# Nanobody variants against a helix-turn-helix protein

The target is a bacterial helix-turn-helix domain-containing protein: MQTQRDPDYYDRLIDEKEAASYLCYSVRALQNWRVRGGGPLFIKVSGRSVRYTRRDLQQWIADKRVANTGAALS

Starting nanobody, numbered sequentially along its chain: EVKLVESGGGLVQPGGSLRLSCAASGRTSNIHVRGWYRQTPGKQRDLVAGIASRGVTLYGDSVKGRFTISRDNTKNTVYLQMNSLKPEDTAVYYCAAQVYDESRGLQLDYWGQGTQVTVSS

In silico complex, binder last:
Amino acid sequence: MQTQRDPDYYDRLIDEKEAASYLCYSVRALQNWRVRGGGPLFIKVSGRSVRYTRRDLQQWIADKRVANTGAALS
Amino acid sequence: EVKLVESGGGLVQPGGSLRLSCAASGRTSNIHVRGWYRQTPGKQRDLVAGIASRGVTLYGDSVKGRFTISRDNTKNTVYLQMNSLKPEDTAVYYCAAQVYDESRGLQLDYWGQGTQVTVSS
């Protein structure tokens, strides 16, 4: 998916369907991670409704890559 | 851990205004979201207003245009300005902080004690 020159693009709030699409994961995967831990940061809106930012999704991806490569750089 | 101290609730007439305050102390560097939630008996706590990393704000649909969240980083304090209050805004309002555990990516919720807001004639 192409990014636009929208200063808000990475910081605006998106729903879990859009977040899952952005990550190329299922909505169910996001739901499971919210219960088990280990997934991206989210903002609770109600007991069943959440929002994400693309910046947090990107940070989560980066954290996974660092964890997977461990101390390789140090 | 984070400690949250609330103030500003009370009784107001319809159309009135209140300003809630929430001071945070403790390990505040890992707070992902600061916000206000409200709860009526028998229901879950619902987001009223939140301010996330980098200042992004979120509002519940029923309060958009009437409530404004802001923060003062020098005081570690978040404010909720509530204008044009309606009887349906009557609830216990909770200050909240969502903090992430970097080692596991798990979000932890910290809550204030809650303050009653009552909008009635």

All structures and binding effects here come from computation, not from measurement.

1. Q: Is R54Y with D109E affinity-enhancing, affinity-reducing or affinity-neutral?
A: Predicted to be strongly affinity-enhancing. In CDR2, R54 sits against target R55, a like charge. Y54 removes that repulsion, packs against target R55 and D56, and hydrogen-bonds to T53 and D56. In CDR3, the longer E109 keeps the salt bridge to target K44 and adds packing. Binder H32 also gains contacts with target F42 and D56. Neither change can be credited alone, and both carry forward.

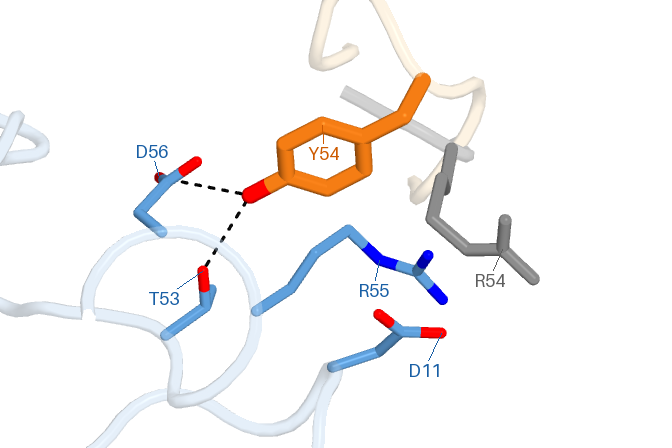
R54Y beside target D11, T53, R55 and D56, with the old side chain gray, the new one orange and target residues blue. The close-ups each come from a single predicted structure, whose polar contacts are dashed; the discussion ignores those that don't recur across predictions.

2. Q: Is the candidate with Q98W and Q107V a stronger binder than the best design so far?
A: No, it is predicted to be far weaker. Both CDR3 glutamines hydrogen-bond to the target backbone, Q98 at F42 and K44, and Q107 at F42. The candidate cannot be placed reliably, so its contacts are unknown. Tryptophan's bulk or valine's lack of a polar group could be responsible.

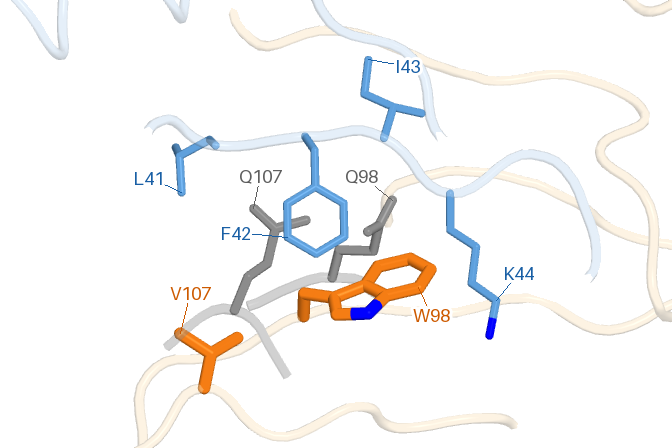
Q98W and Q107V laid onto the earlier design's pose, with target L41, F42, I43 and K44.

3. Q: With A52L, would the binder hold the target more firmly?
A: Yes, more firmly in the model. A52 in CDR2 makes no consistent contact, whereas leucine reaches target I43. Covering this hydrophobic side chain plausibly outweighs the loss of a hydrogen bond from binder Q98 to the target F42 backbone. A52L is kept.

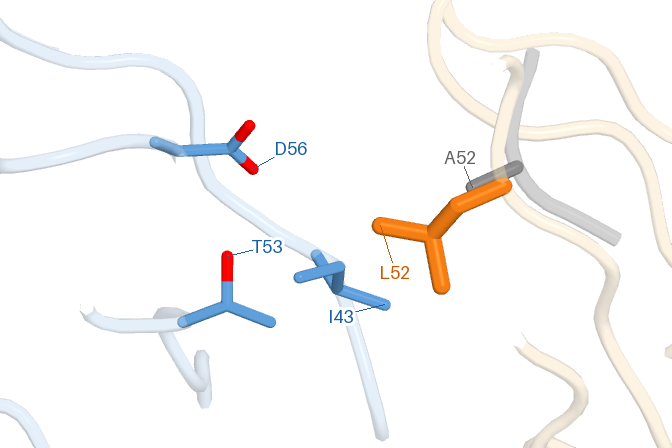
A52L with target I43, T53 and D56.

4. Q: Does G105I improve, impair or maintain binding?
A: It is expected to impair binding. This CDR3 position keeps its backbone hydrogen bond to target G38, and isoleucine adds packing against target G37, so the contacts do not explain the decline. The loop may need a shape that glycine adopts more easily. G105 stays.

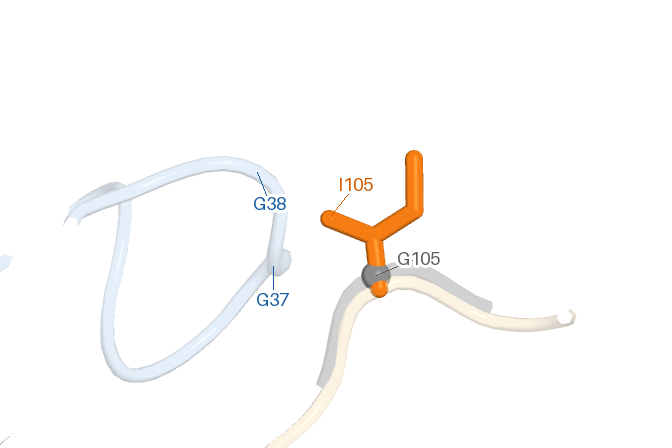
G105I beside target G37 and G38.

5. Q: Does V33L enhance affinity, reduce it or leave it unchanged?
A: It enhances predicted affinity. V33 in CDR1 rests against target I43, which leucine only grazes. Elsewhere, binder D46 gains a hydrogen bond to target S46, while binder Q98 loses one to the target K44 backbone. These exchanges offer no clear explanation for the gain. V33L carries forward.

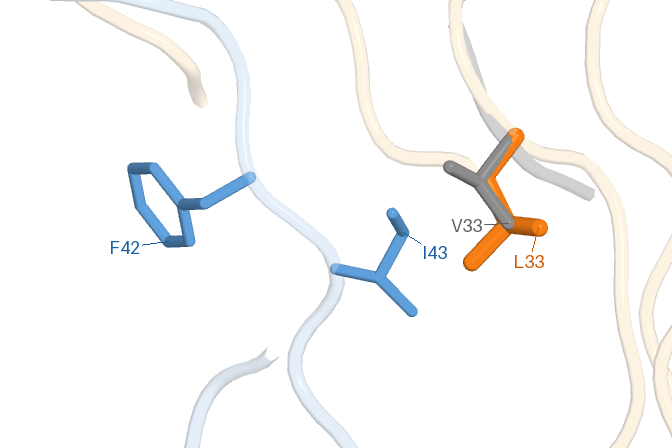
V33L with target F42 and I43.

6. Q: Do Y54Q and L106V make a stronger binder than the best design so far?
A: No, the prediction is for weaker binding. Q54 gives up tyrosine's contacts with target T53, R55 and D56, making only a hydrogen bond from its own backbone to target R5. In CDR3, the shorter V106 still meets target G37 but loses R36. Either loss could matter, and neither change is kept.

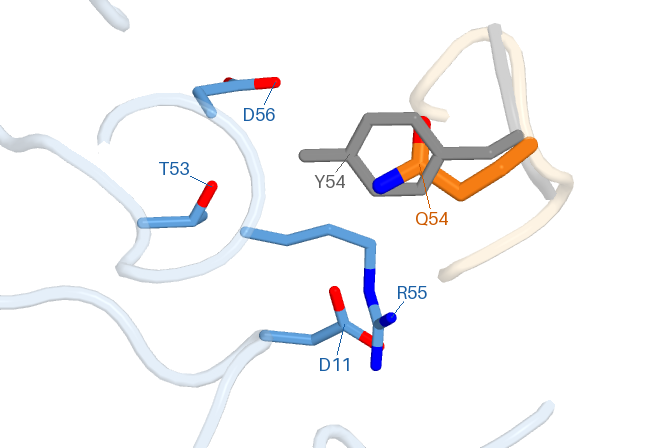
Y54Q near target D11, T53, R55 and D56.

7. Q: Would Y54W give the binder a firmer hold?
A: No, the modelled hold is about as firm as before. Tryptophan preserves the packing against target R55 and D56, and trades hydrogen bonds to T53 and D56 for one to target D11. This suggests that an aromatic ring matters more here than a particular hydrogen bond. Y54 stays.

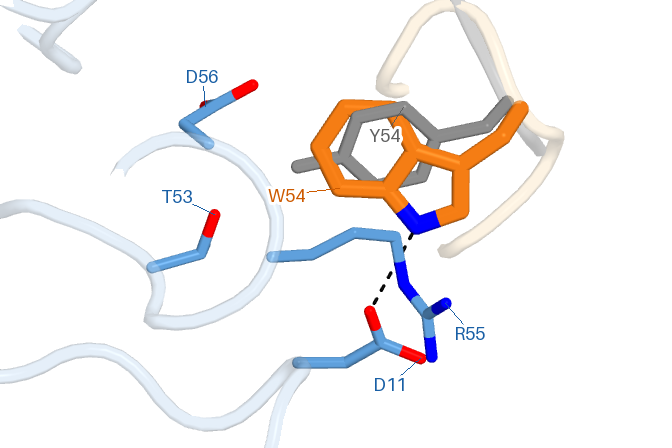
Y54W near target D11, T53, R55 and D56.

8. Q: Are L58Y and R104Y together likely to improve, impair or maintain binding?
A: They are predicted to impair it. Y58 in CDR2 retains leucine's contact with target L13 and adds a hydrogen bond to the target D11 backbone. In CDR3, R104 has no regular partner, and Y104 only brushes target R36 and G37. Binder H32 loses its packing against target F42, which may contribute, but neither change can be singled out. Both are dropped.

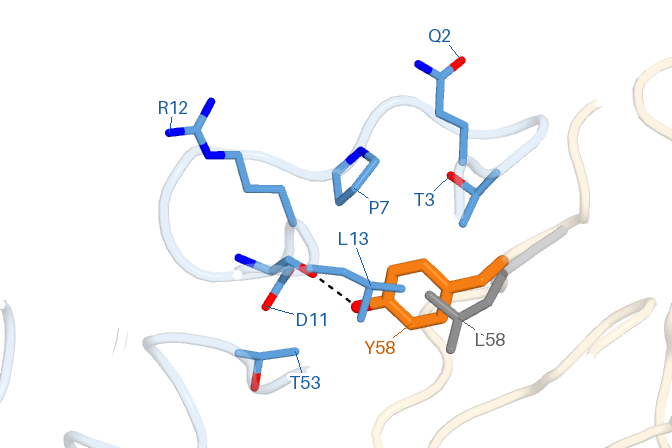
L58Y among target residues including D11, R12, L13 and T53.

9. Q: Is L52V affinity-enhancing, affinity-reducing or affinity-neutral?
A: Computed to be affinity-reducing. The shorter valine scarcely reaches target I43, where leucine packs. Binder H32 also loses packing against target F42 and I43, and binder D46 loses its bond to target S46. With both alanine and valine faring worse, leucine's reach appears to matter, and L52 stays.

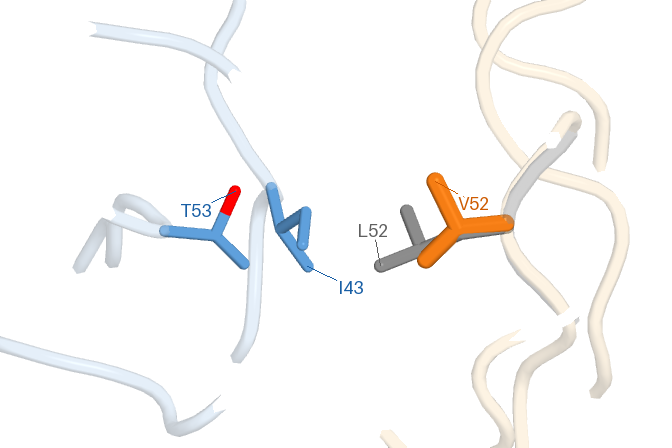
L52V beside target I43 and T53.

10. Q: Does the candidate with L33Q and E109D bind more strongly than the best design so far?
A: No, its predicted binding is weaker. Q33 grazes target I43 as leucine does, and D109 keeps both the salt bridge and the packing with target K44. Binder D46 now rests against target S46 without a hydrogen bond. Such small differences leave the cause unclear, and neither change is retained.

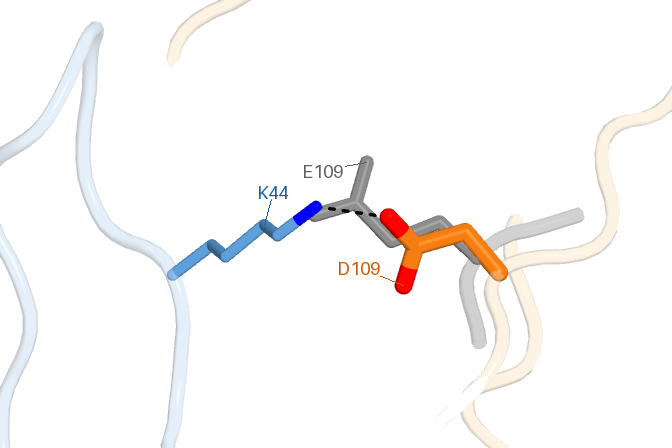
E109D beside target K44.

11. Q: With L33Y and G105T, would the binder grip the target more firmly?
A: No, the computed grip is far less firm. Y33 makes fuller contact with target I43 than leucine does, and T105 packs against target G38 while keeping the backbone hydrogen bond. However, binder H32 loses its packing against target F42, I43 and D56. Tyrosine may displace its neighbour, or threonine may strain CDR3. Both changes are dropped.

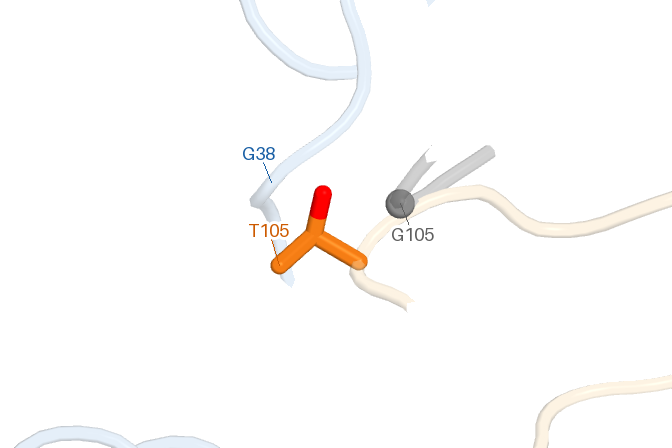
G105T beside target G38.

12. Q: Should Y54N with E109S improve, impair or maintain binding?
A: The pair is expected to impair it. N54 loses tyrosine's hydrogen bonds and packing, and only skims target D11 and R55. The short, uncharged S109 cannot form the salt bridge to target K44. Binder R45 gains a backbone hydrogen bond with target G47, and binder Q98 packs against target K44, but these apparently do not compensate. Y54 and E109 stay.

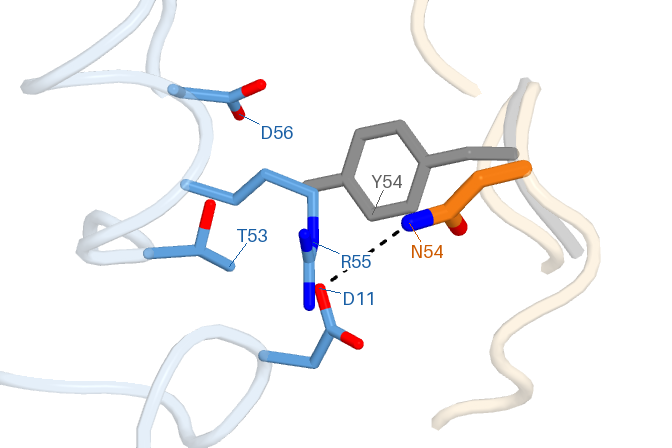
Y54N near target D11, T53, R55 and D56.

13. Q: Does H32R count as affinity-enhancing, affinity-reducing or affinity-neutral?
A: Sharply affinity-reducing, by prediction. H32 in CDR1 nestles among target L41, F42, I43 and D56, hydrogen-bonding to D56 and the F42 backbone. Arginine keeps only the L41 contact. Although its charge might seem to suit an aspartate, this site appears to need histidine's compact ring, so H32 stays.

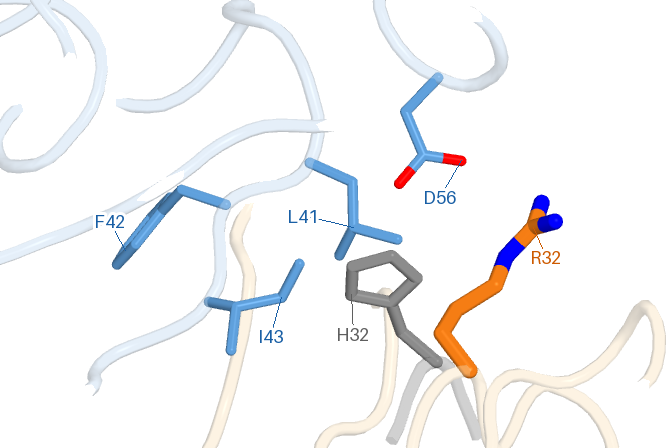
H32R with target L41, F42, I43 and D56.

14. Q: Is the Q107R candidate a stronger binder than the best design so far?
A: No, it is modelled as weaker. Arginine still lies against target L41 and F42 but lacks glutamine's hydrogen bond to the F42 backbone. Packing is also lost between binder H32 and target F42, and between binder L106 and target G37. The longer, positive side chain probably fits less well and is not kept.

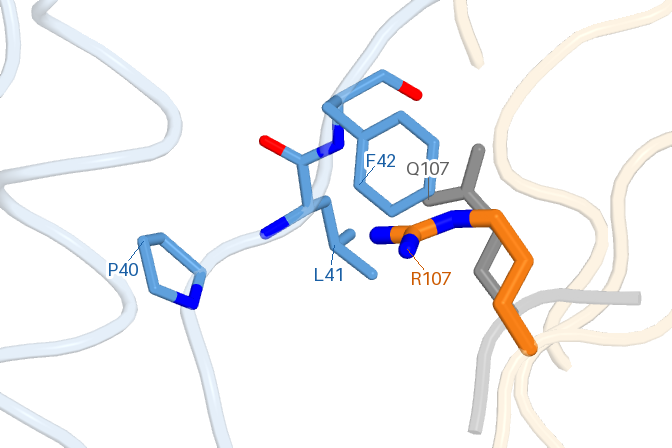
Q107R beside target P40, L41 and F42.

15. Q: Would H32R together with Q98M make the binder hold on more firmly?
A: No, far less firmly according to the prediction. Of histidine's contacts, R32 again retains only target L41. Q98 lightly touches target F42, I43 and K44, whereas methionine finds no lasting contact, and the binder shifts on the target. H32R alone causes a large decline, so the part played by Q98M is uncertain. Neither is kept.

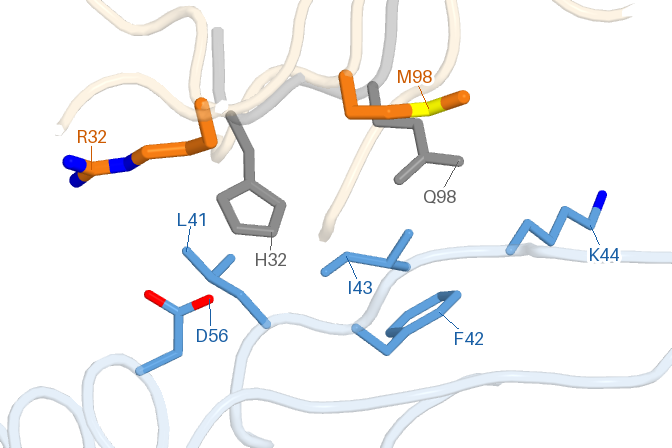
H32R and Q98M with target L41, F42, I43, K44 and D56.

16. Q: Is Q107E likely to improve, impair or maintain binding?
A: It is predicted to maintain binding. Glutamate, similar in shape to glutamine, keeps the contact with target L41 and the hydrogen bond to the F42 backbone, though not the F42 packing. Binder Q98 regains hydrogen bonds to the target backbone at F42 and K44, perhaps offsetting that loss. With no clear gain, Q107 stays.

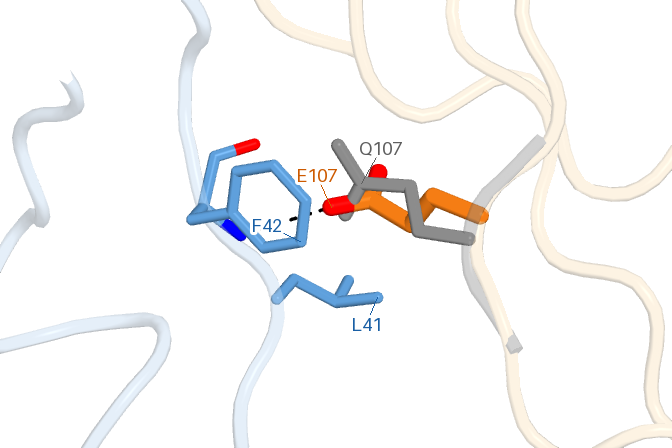
Q107E beside target L41 and F42.

17. Q: Is L106Y with Q107E affinity-enhancing, affinity-reducing or affinity-neutral?
A: Affinity-reducing in the model. Y106 keeps leucine's contact with target G37 but loses R36, while E107 makes the same contacts as it does alone. Binder Q98 gains a hydrogen bond to the target F42 backbone, and binder Y37 loses packing against target K44. Since Q107E alone is about neutral, L106Y is the likelier cause. The pair is dropped.

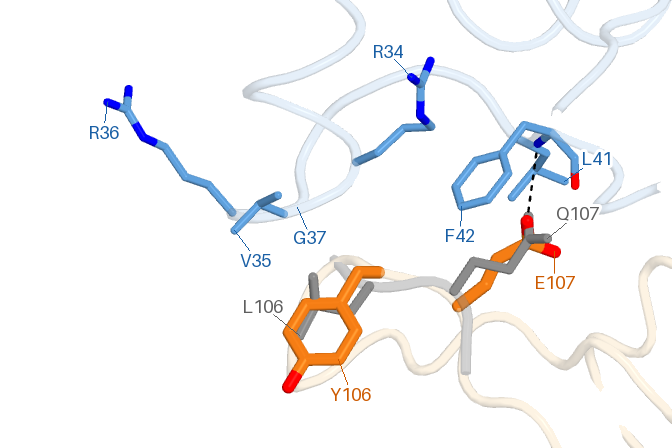
L106Y and Q107E with target residues including R36, G37, L41 and F42.

The best design overall is candidate 5, which carries V33L, A52L, R54Y and D109E and is predicted to bind far better than the start, with a confidently modelled interface.

Its sequence: EVKLVESGGGLVQPGGSLRLSCAASGRTSNIHLRGWYRQTPGKQRDLVAGILSYGVTLYGDSVKGRFTISRDNTKNTVYLQMNSLKPEDTAVYYCAAQVYDESRGLQLEYWGQGTQVTVSS

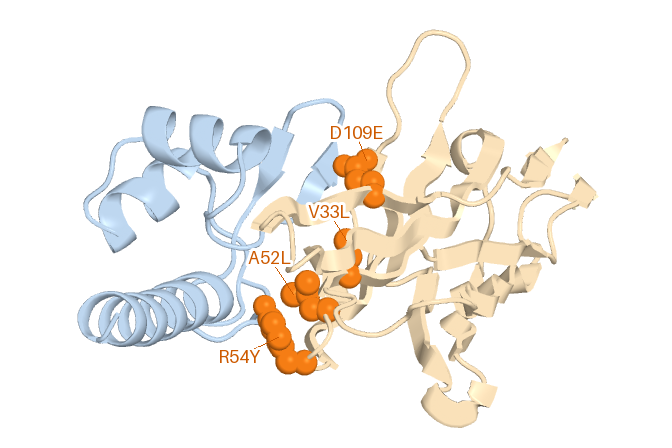
The whole final complex, with the target pale blue, the binder pale orange and the side chains that differ from the start as orange spheres.

The predictions favor a binder that covers the target from L41 to G47 and reaches the patch around T53, R55 and D56. Binder H32 links these surfaces with a compact ring that both packs and hydrogen-bonds. Binder position 52 does best with leucine, long enough to reach target I43, and position 54 with tyrosine or tryptophan against target R55 and D56. Leucine is also favored at binder position 33, despite little direct contact.

In CDR3, the predictions favor glycine at 105 beside target G38, leucine at 106 against target R36 and G37, and glutamine or glutamate at 107 to bond with the target F42 backbone. Glutamate at 109 pairs with target K44, although its contribution is never isolated. Binder framework residues Y37, Q44, D46 and L47 hydrogen-bond along target K44 to G47, while binder V56, L58 and Y100 cover target D11, L13 and L41, respectively. Of these, only L58 is varied, and never alone.

The predictions argue most clearly against arginine at binder position 32, and also against arginine at 107, isoleucine at 105 and shorter side chains at 52. Evidence against non-aromatic residues at 54 and replacements at 98 or 106 comes only from paired changes. An added contact is no guarantee of better predicted binding, especially when H32 loses its own packing in the exchange.